Student: This site on the glycine cleavage system H protein from Piscirickettsiaceae mixes greasy and aromatic side chains with acidic ones. How does a 72-residue minibinder accommodate both?

The target is: MEPNPDHLRYAPTHEWVSEDDSELTVGITEFAQDQLGDVVYVSLPQPGAQFAAGDVCMFVESVKSASDIHMPVSGTILAVNTELEDSPELINQDAFGDGWIFKVAPDDDASLESLMDSFGYDASLDE

The starting binder is: QNLSPEELEGLKELMKEVRKEVEEELEREGEEMTMEDLKEMFRIVRENPNLPREELVKIVMKARRERLRRAR

The predicted pose of the binder on its target:
Amino acid sequence: MEPNPDHLRYAPTHEWVSEDDSELTVGITEFAQDQLGDVVYVSLPQPGAQFAAGDVCMFVESVKSASDIHMPVSGTILAVNTELEDSPELINQDAFGDGWIFKVAPDDDASLESLMDSFGYDASLDE
Amino acid sequence: QNLSPEELEGLKELMKEVRKEVEEELEREGEEMTMEDLKEMFRIVRENPNLPREELVKIVMKARRERLRRAR
């Protein structure tokens, strides 16, 4: 099983967040995609949509079930990975890379402090 | 169930086709597809993968009407 990258932040609901300048990239972890099984559809959010931290902003459909994806911080959707429309299996194949799902412009007062580092997330999986 | 690669691809295509037709039907009625509508639609397709697309669309539209009537 691939390790959870140390440069990412993590939600207890299994979203990962990568920060680059003022832009956040969001996906789901290797653990989450393994629990889901084969992904067959991704309900991508619309660019320009605004969500509060913790809001369900989209969902993923697998052969087993639907799984909600939560907005990790308050902000606006900047872009989505349109490759997932035809190739949702990228989430299974490369969860931390080509399986990225959407990008966020965080609100001015948004905070990443509620998100875990890799050590905290790894510990949460052992519970 | 574990699906073969061929079955998985077929399910993906069926879901896309059913979504497109349901979206078109809702648009004719002046309505938009919600996240709850999508989840219900995909559950129906996943549970009935061998039904024809046209029948799946009818079942989805009927289930949606019943859900909305019950929910008010």

Tutor: We can compare each variant with the working design, the best one so far. All structures and binding effects here are computed, and would need confirming by experiment.

Student: Binder Met35, in helix 2, rests against target Val56, Met58 and Phe59. Tell me plainly whether Met35→Tyr helps or harms binding.

Tutor: It is predicted to harm. No reliable bound arrangement emerges, so I can only infer that a rigid ring fits this patch less well than flexible methionine.

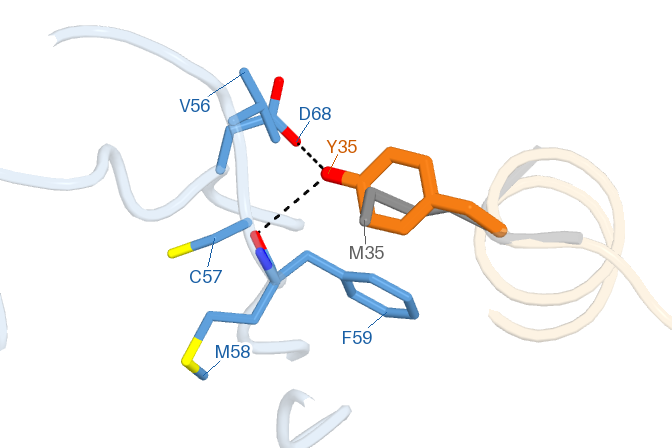
Met35→Tyr near target Val56, Met58 and Phe59, with the old side chain gray, the new one orange and target residues blue. Throughout, dashed lines are the polar contacts of just the one model drawn; a bond that most other predictions lack is treated as absent in the text.

Student: Binder Lys16, in helix 1, forms a salt bridge with target Asp86. Does Lys16→Leu leave the target bound more firmly?

Tutor: No, far less firmly in the prediction, and the binder's placement is uncertain. Leucine cannot pair with the acid, which probably matters.

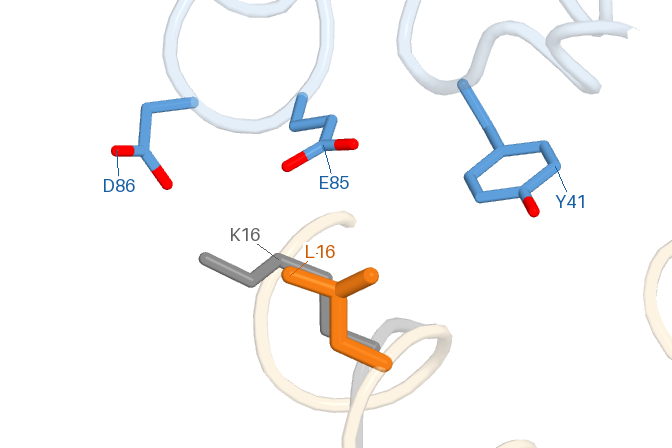
Lys16→Leu beside target Tyr41, Glu85 and Asp86.

Student: Binder Leu8, in helix 1, touches target Asp38. Might Leu8→Val bind more poorly?

Tutor: No, it should bind better, and it joins the working design. Valine keeps that contact and adds target Val63. Binder Leu11 also reaches Val63, while binder Lys12 hydrogen-bonds to the target's Asp86 backbone. The smaller side chain may let the helix settle closer.

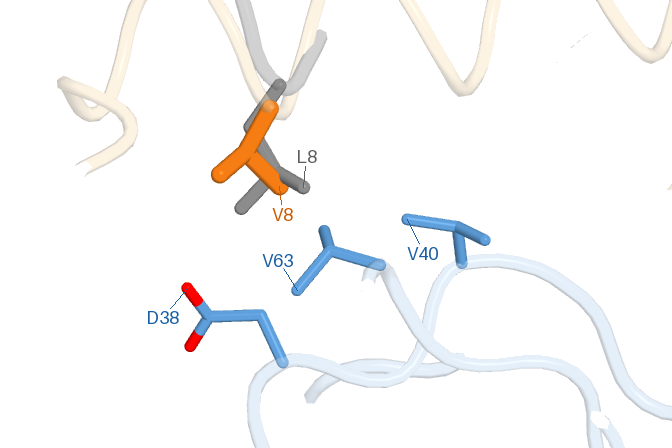
Leu8→Val with target Asp38, Val40 and Val63.

Student: That Lys12, in helix 1, also lies against target Val40 and Pro88 and pairs with Glu89. Would Lys12→Phe be a step backward?

Tutor: Yes, predicted binding worsens greatly, with no dependable pose. Lysine offers both a greasy stem and a charged tip, and phenylalanine presumably cannot replace the tip.

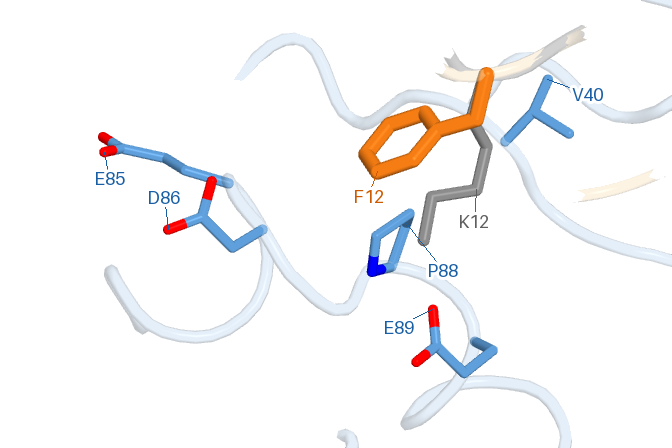
Lys12→Phe laid onto the earlier pose, near target Val40, Asp86, Pro88 and Glu89.

Student: Binder Arg19, in helix 1, touches and hydrogen-bonds to target Tyr41, while binder Met33, in a loop, has no steady partner. Does Arg19→Ala/Met33→Glu help or harm?

Tutor: It helps, by the prediction, and both swaps are kept. Alanine only grazes Tyr41, the glutamate makes no lasting contact, and binder Lys39 gains target Ala66. These contacts don't clearly explain the gain, and neither swap can take sole credit.

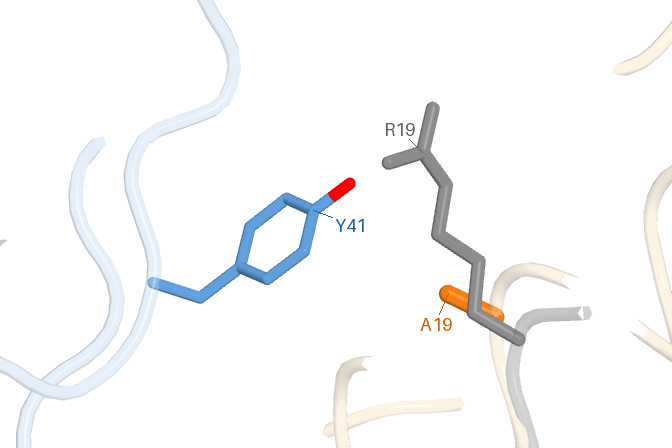
Arg19→Ala beside target Tyr41.

Student: Binder Leu38, in helix 2, sits on target Phe59. I'm curious whether Leu38→Ile holds the target more firmly.

Tutor: No, less firmly, as modelled. Isoleucine adds target Tyr41, but the binder shifts. Despite new contacts along target Ser62 to Ser65, binder Leu3 loses target Val63, and binder Lys12 loses target Asp86 and Pro88. Branching next to the backbone may force that shift.

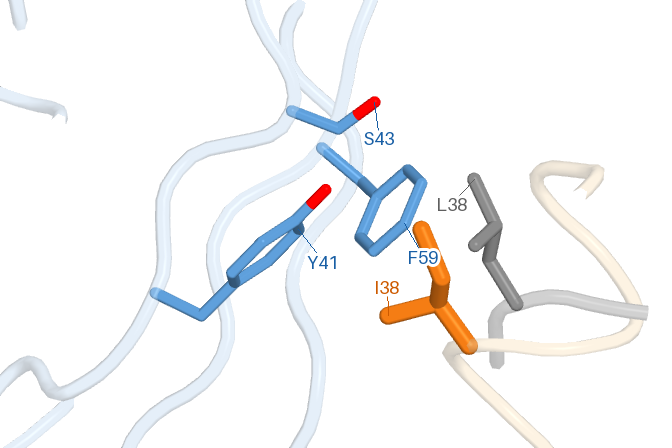
Leu38→Ile with target Tyr41, Ser43 and Phe59.

Student: Binder Lys16 now touches target Tyr41 as well as pairing with Asp86. Might Lys16→Arg bind more poorly?

Tutor: Yes, much poorer binding is expected, and no trustworthy pose appears. Since the charge is retained, lysine's size or shape seems to matter too.

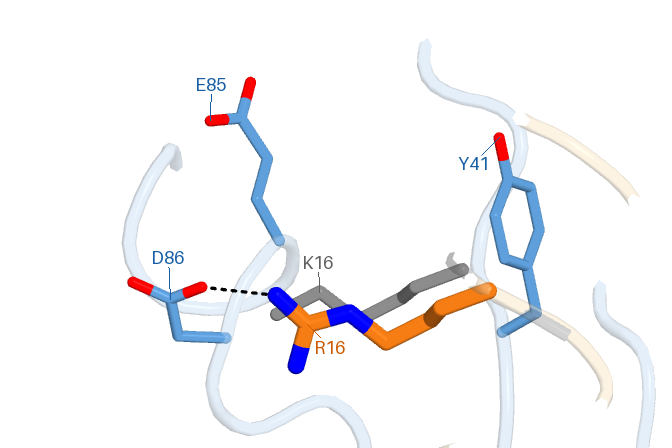
Lys16→Arg near target Tyr41, Glu85 and Asp86.

Student: Binder Lys39, in helix 2, contacts target Phe59 and Ala66 and pairs with Asp68. Binder Lys12 still spans target Val40, Asp86, Pro88 and Glu89. Would Lys12→Val/Lys39→Arg set us back?

Tutor: Yes, a long way in predicted binding. Arginine keeps Phe59 and Asp68, but valine reaches only target Val40 and Val63. The binder moves, and its Lys16 trades target Asp86 for Glu89. Losing the Lys12 anchor is a plausible cause, though the swaps aren't separated.

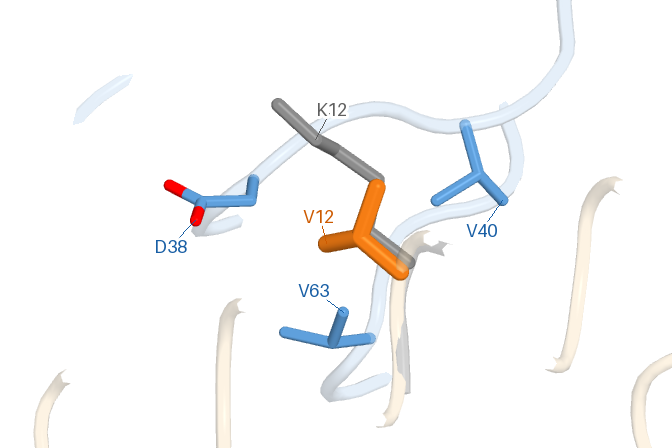
Lys12→Val, with the old binder laid onto the new pose, near target Asp38, Val40 and Val63.

Student: Take the same two lysines, bridging to target Glu89 and Asp68. Does Lys12→Leu/Lys39→Ala help or harm?

Tutor: It harms predicted binding severely, leaving the pose unresolved. Neither new side chain can form a salt bridge, which may be why, but I can't apportion the blame.

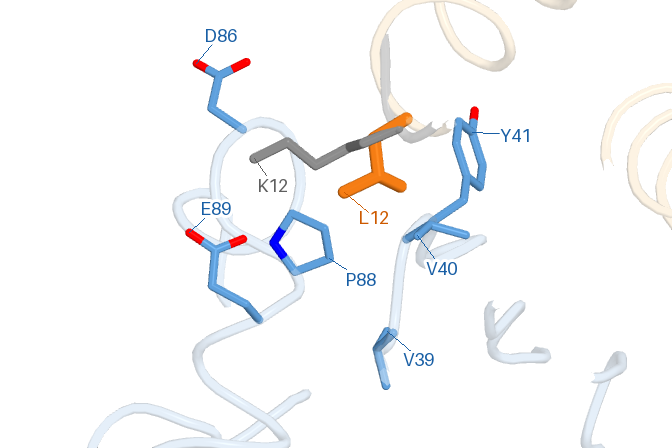
Lys12→Leu laid onto the earlier pose, near target Val40, Asp86, Pro88 and Glu89.

Student: Back to binder Leu38, on target Phe59. Does Leu38→Met give a firmer hold?

Tutor: Yes, a firmer one is predicted, and it enters the working design. Methionine touches both Tyr41 and Phe59 of the target. Binder Leu11 gains target Val40, and binder Met15 and Ala19 settle against Tyr41, though Met15 leaves target Glu61. Isoleucine reaches both rings too, so methionine's advantage may be the flexibility to do so without displacing the binder.

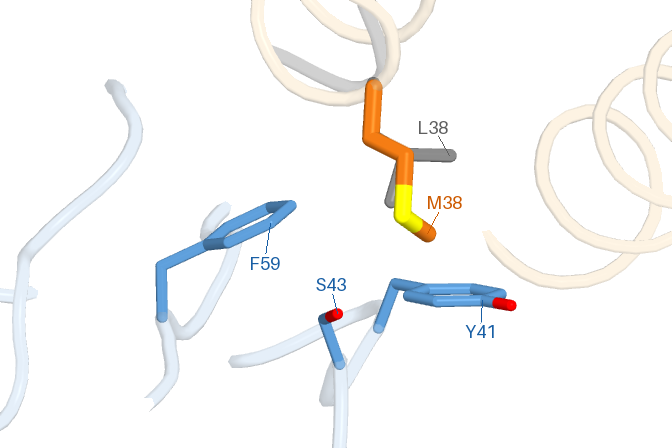
Leu38→Met with target Tyr41, Ser43 and Phe59.

Student: Binder Gln1, in the opening loop, touches target Val63 and Lys64. Binder Phe42, in helix 2, meets target Tyr41, Phe59 and Glu61. Might Gln1→Phe/Phe42→Tyr bind more poorly?

Tutor: Yes, far poorer binding is expected, without a credible pose to inspect. The added hydroxyl might crowd the interface, or a ring might suit the terminus badly.

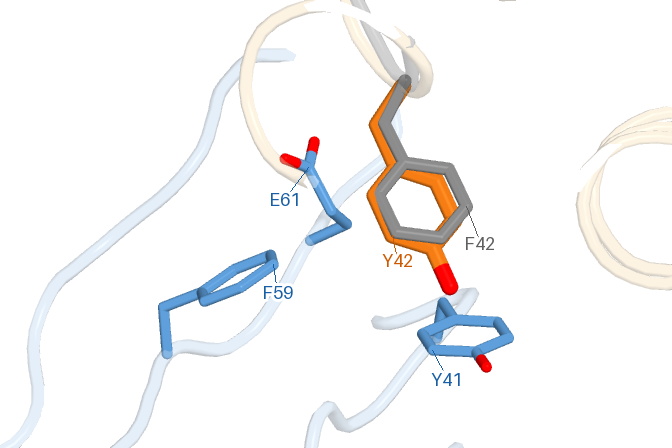
Phe42→Tyr laid onto the earlier pose, with target Tyr41, Phe59 and Glu61.

Student: Binder Arg46, in helix 2, pairs with target Glu61, hydrogen-bonds to the target's Ser62 backbone and lies along its Val63, Lys64 and Ser65. Would Arg46→Ala be a step backward?

Tutor: Yes, computed binding worsens. Alanine has no stable contact, and helix 1 loses some packing against target Val40 and Tyr41. Binder Arg43 takes over the bonds to Glu61 and Ser62, perhaps cushioning the loss.

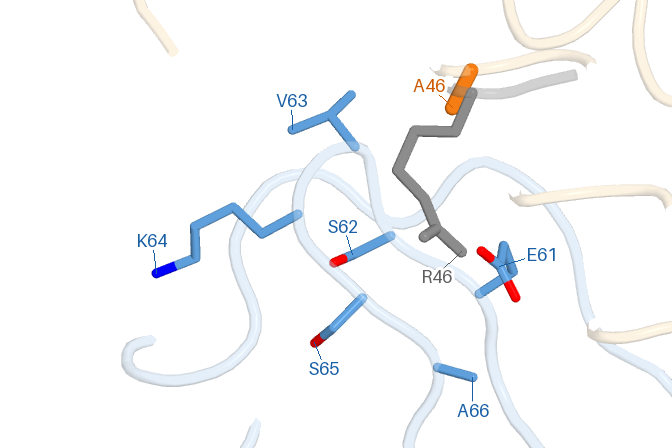
Arg46→Ala beside the target stretch from Glu61 to Ala66.

Student: Consider binder Phe42 alone, against target Tyr41, Phe59 and Glu61. Does Phe42→His help or harm?

Tutor: It harms greatly, according to the prediction. Histidine keeps all three neighbours and even hydrogen-bonds to Glu61, while binder Leu11 loses target Val40. The new bond probably cannot repay burying a smaller, more polar ring.

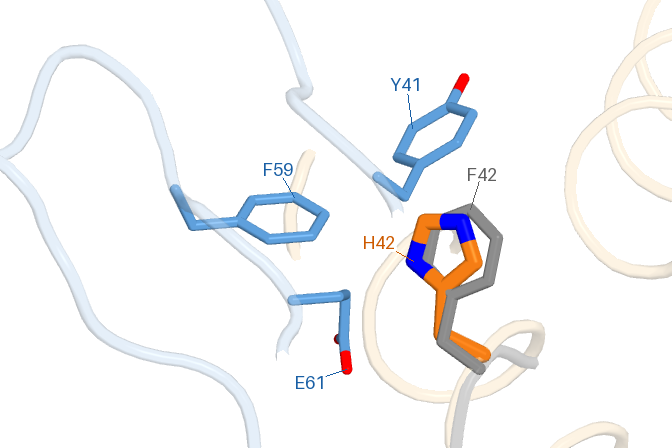
Phe42→His with target Tyr41, Phe59 and Glu61.

Student: Binder Ala19 touches target Tyr41, and binder Met35 now covers target Val56 through Phe59. Is the target bound more firmly with Ala19→Arg/Met35→Pro?

Tutor: No, far less firmly, as modelled. Arginine regains its hydrogen bond to Tyr41, but binder Met15 loses that ring, and proline merely brushes Phe59. Proline likely uncovers the greasy patch and may disturb the helix, although arginine could contribute.

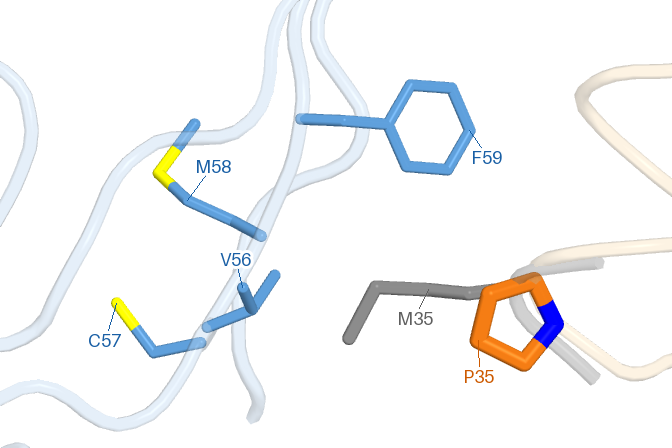
Met35→Pro near target Val56, Cys57, Met58 and Phe59.

Student: With binder Gln1 against target Val63 and Lys64, might Gln1→Tyr bind more poorly?

Tutor: Yes, poorer binding is expected. Tyrosine keeps both partners, binder Met15 regains target Glu61, and binder Arg46 bonds to the target's Lys64 backbone. The contacts don't explain this loss.

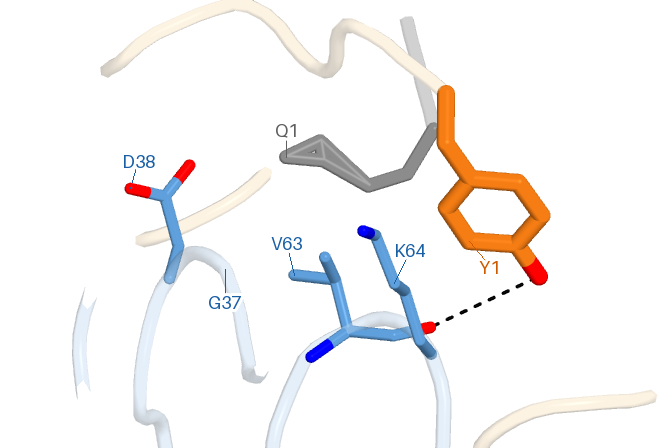
Gln1→Tyr near target Asp38, Val63 and Lys64.

Student: In helix 1, binder Leu11 touches target Val40 and Val63, and binder Lys16 meets target Tyr41 and Asp86. Would Leu11→Ile/Lys16→Ala be a step backward?

Tutor: Yes, predicted binding falls sharply. Isoleucine only skims Val63, and the alanine has no steady partner. Binder Ala19 and Lys39 also lose target Tyr41 and Ala66, respectively. That fits the other losses at Lys16, but either swap could be responsible.

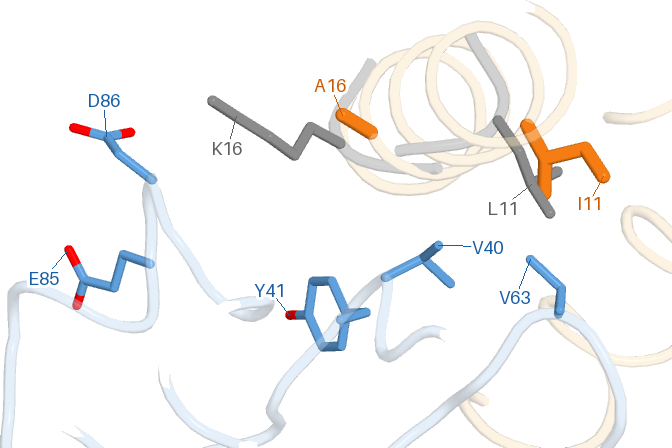
Leu11→Ile/Lys16→Ala with target Val40, Tyr41, Val63 and Asp86.

Student: Which design comes out best overall?

Tutor: The one carrying Leu8→Val/Arg19→Ala/Met33→Glu/Leu38→Met. It is predicted to bind far better than the start, with a confidently modelled interface.

Its sequence is: QNLSPEEVEGLKELMKEVAKEVEEELEREGEEETMEDMKEMFRIVRENPNLPREELVKIVMKARRERLRRAR

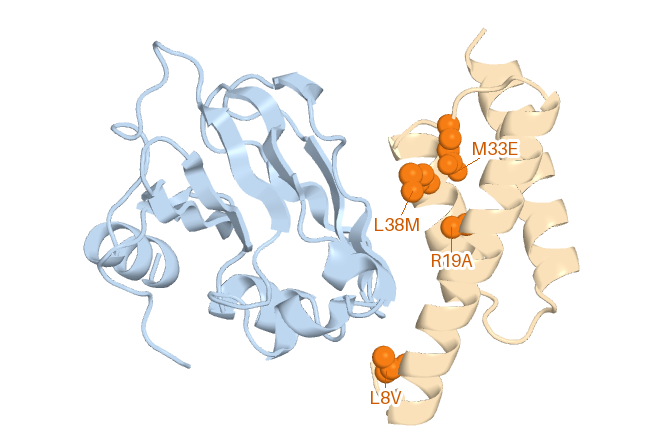
The whole final complex, with the target pale blue, the binder pale orange and side chains that differ from the start as orange spheres.

Student: So what does this target want from a binder?

Tutor: The predictions favor a nonpolar centre bordered by positive charges. On helix 2, flexible Met35 covers target Val56 through Phe59, while Met38 and Phe42 meet the target's Tyr41 and Phe59 rings. On helix 1, compact Val8, Leu11 and Met15 together cover target Val40, Tyr41 and Val63. Small Ala19 fits as well, though its benefit is seen only alongside Glu33.

Around that centre, binder Lys12, Lys16, Lys39 and Arg46 pair with target Glu89, Asp86, Asp68 and Glu61, respectively. The case for lysine is strongest at 12 and 16, with even arginine faring badly at 16, whereas Lys39 is never changed alone.

The predictions disfavor removing those charges, or giving the binder tyrosine at 1 or 35, isoleucine at 38 or histidine at 42. An extra contact seems worth little here if it displaces the binder or buries a polar group among the rings.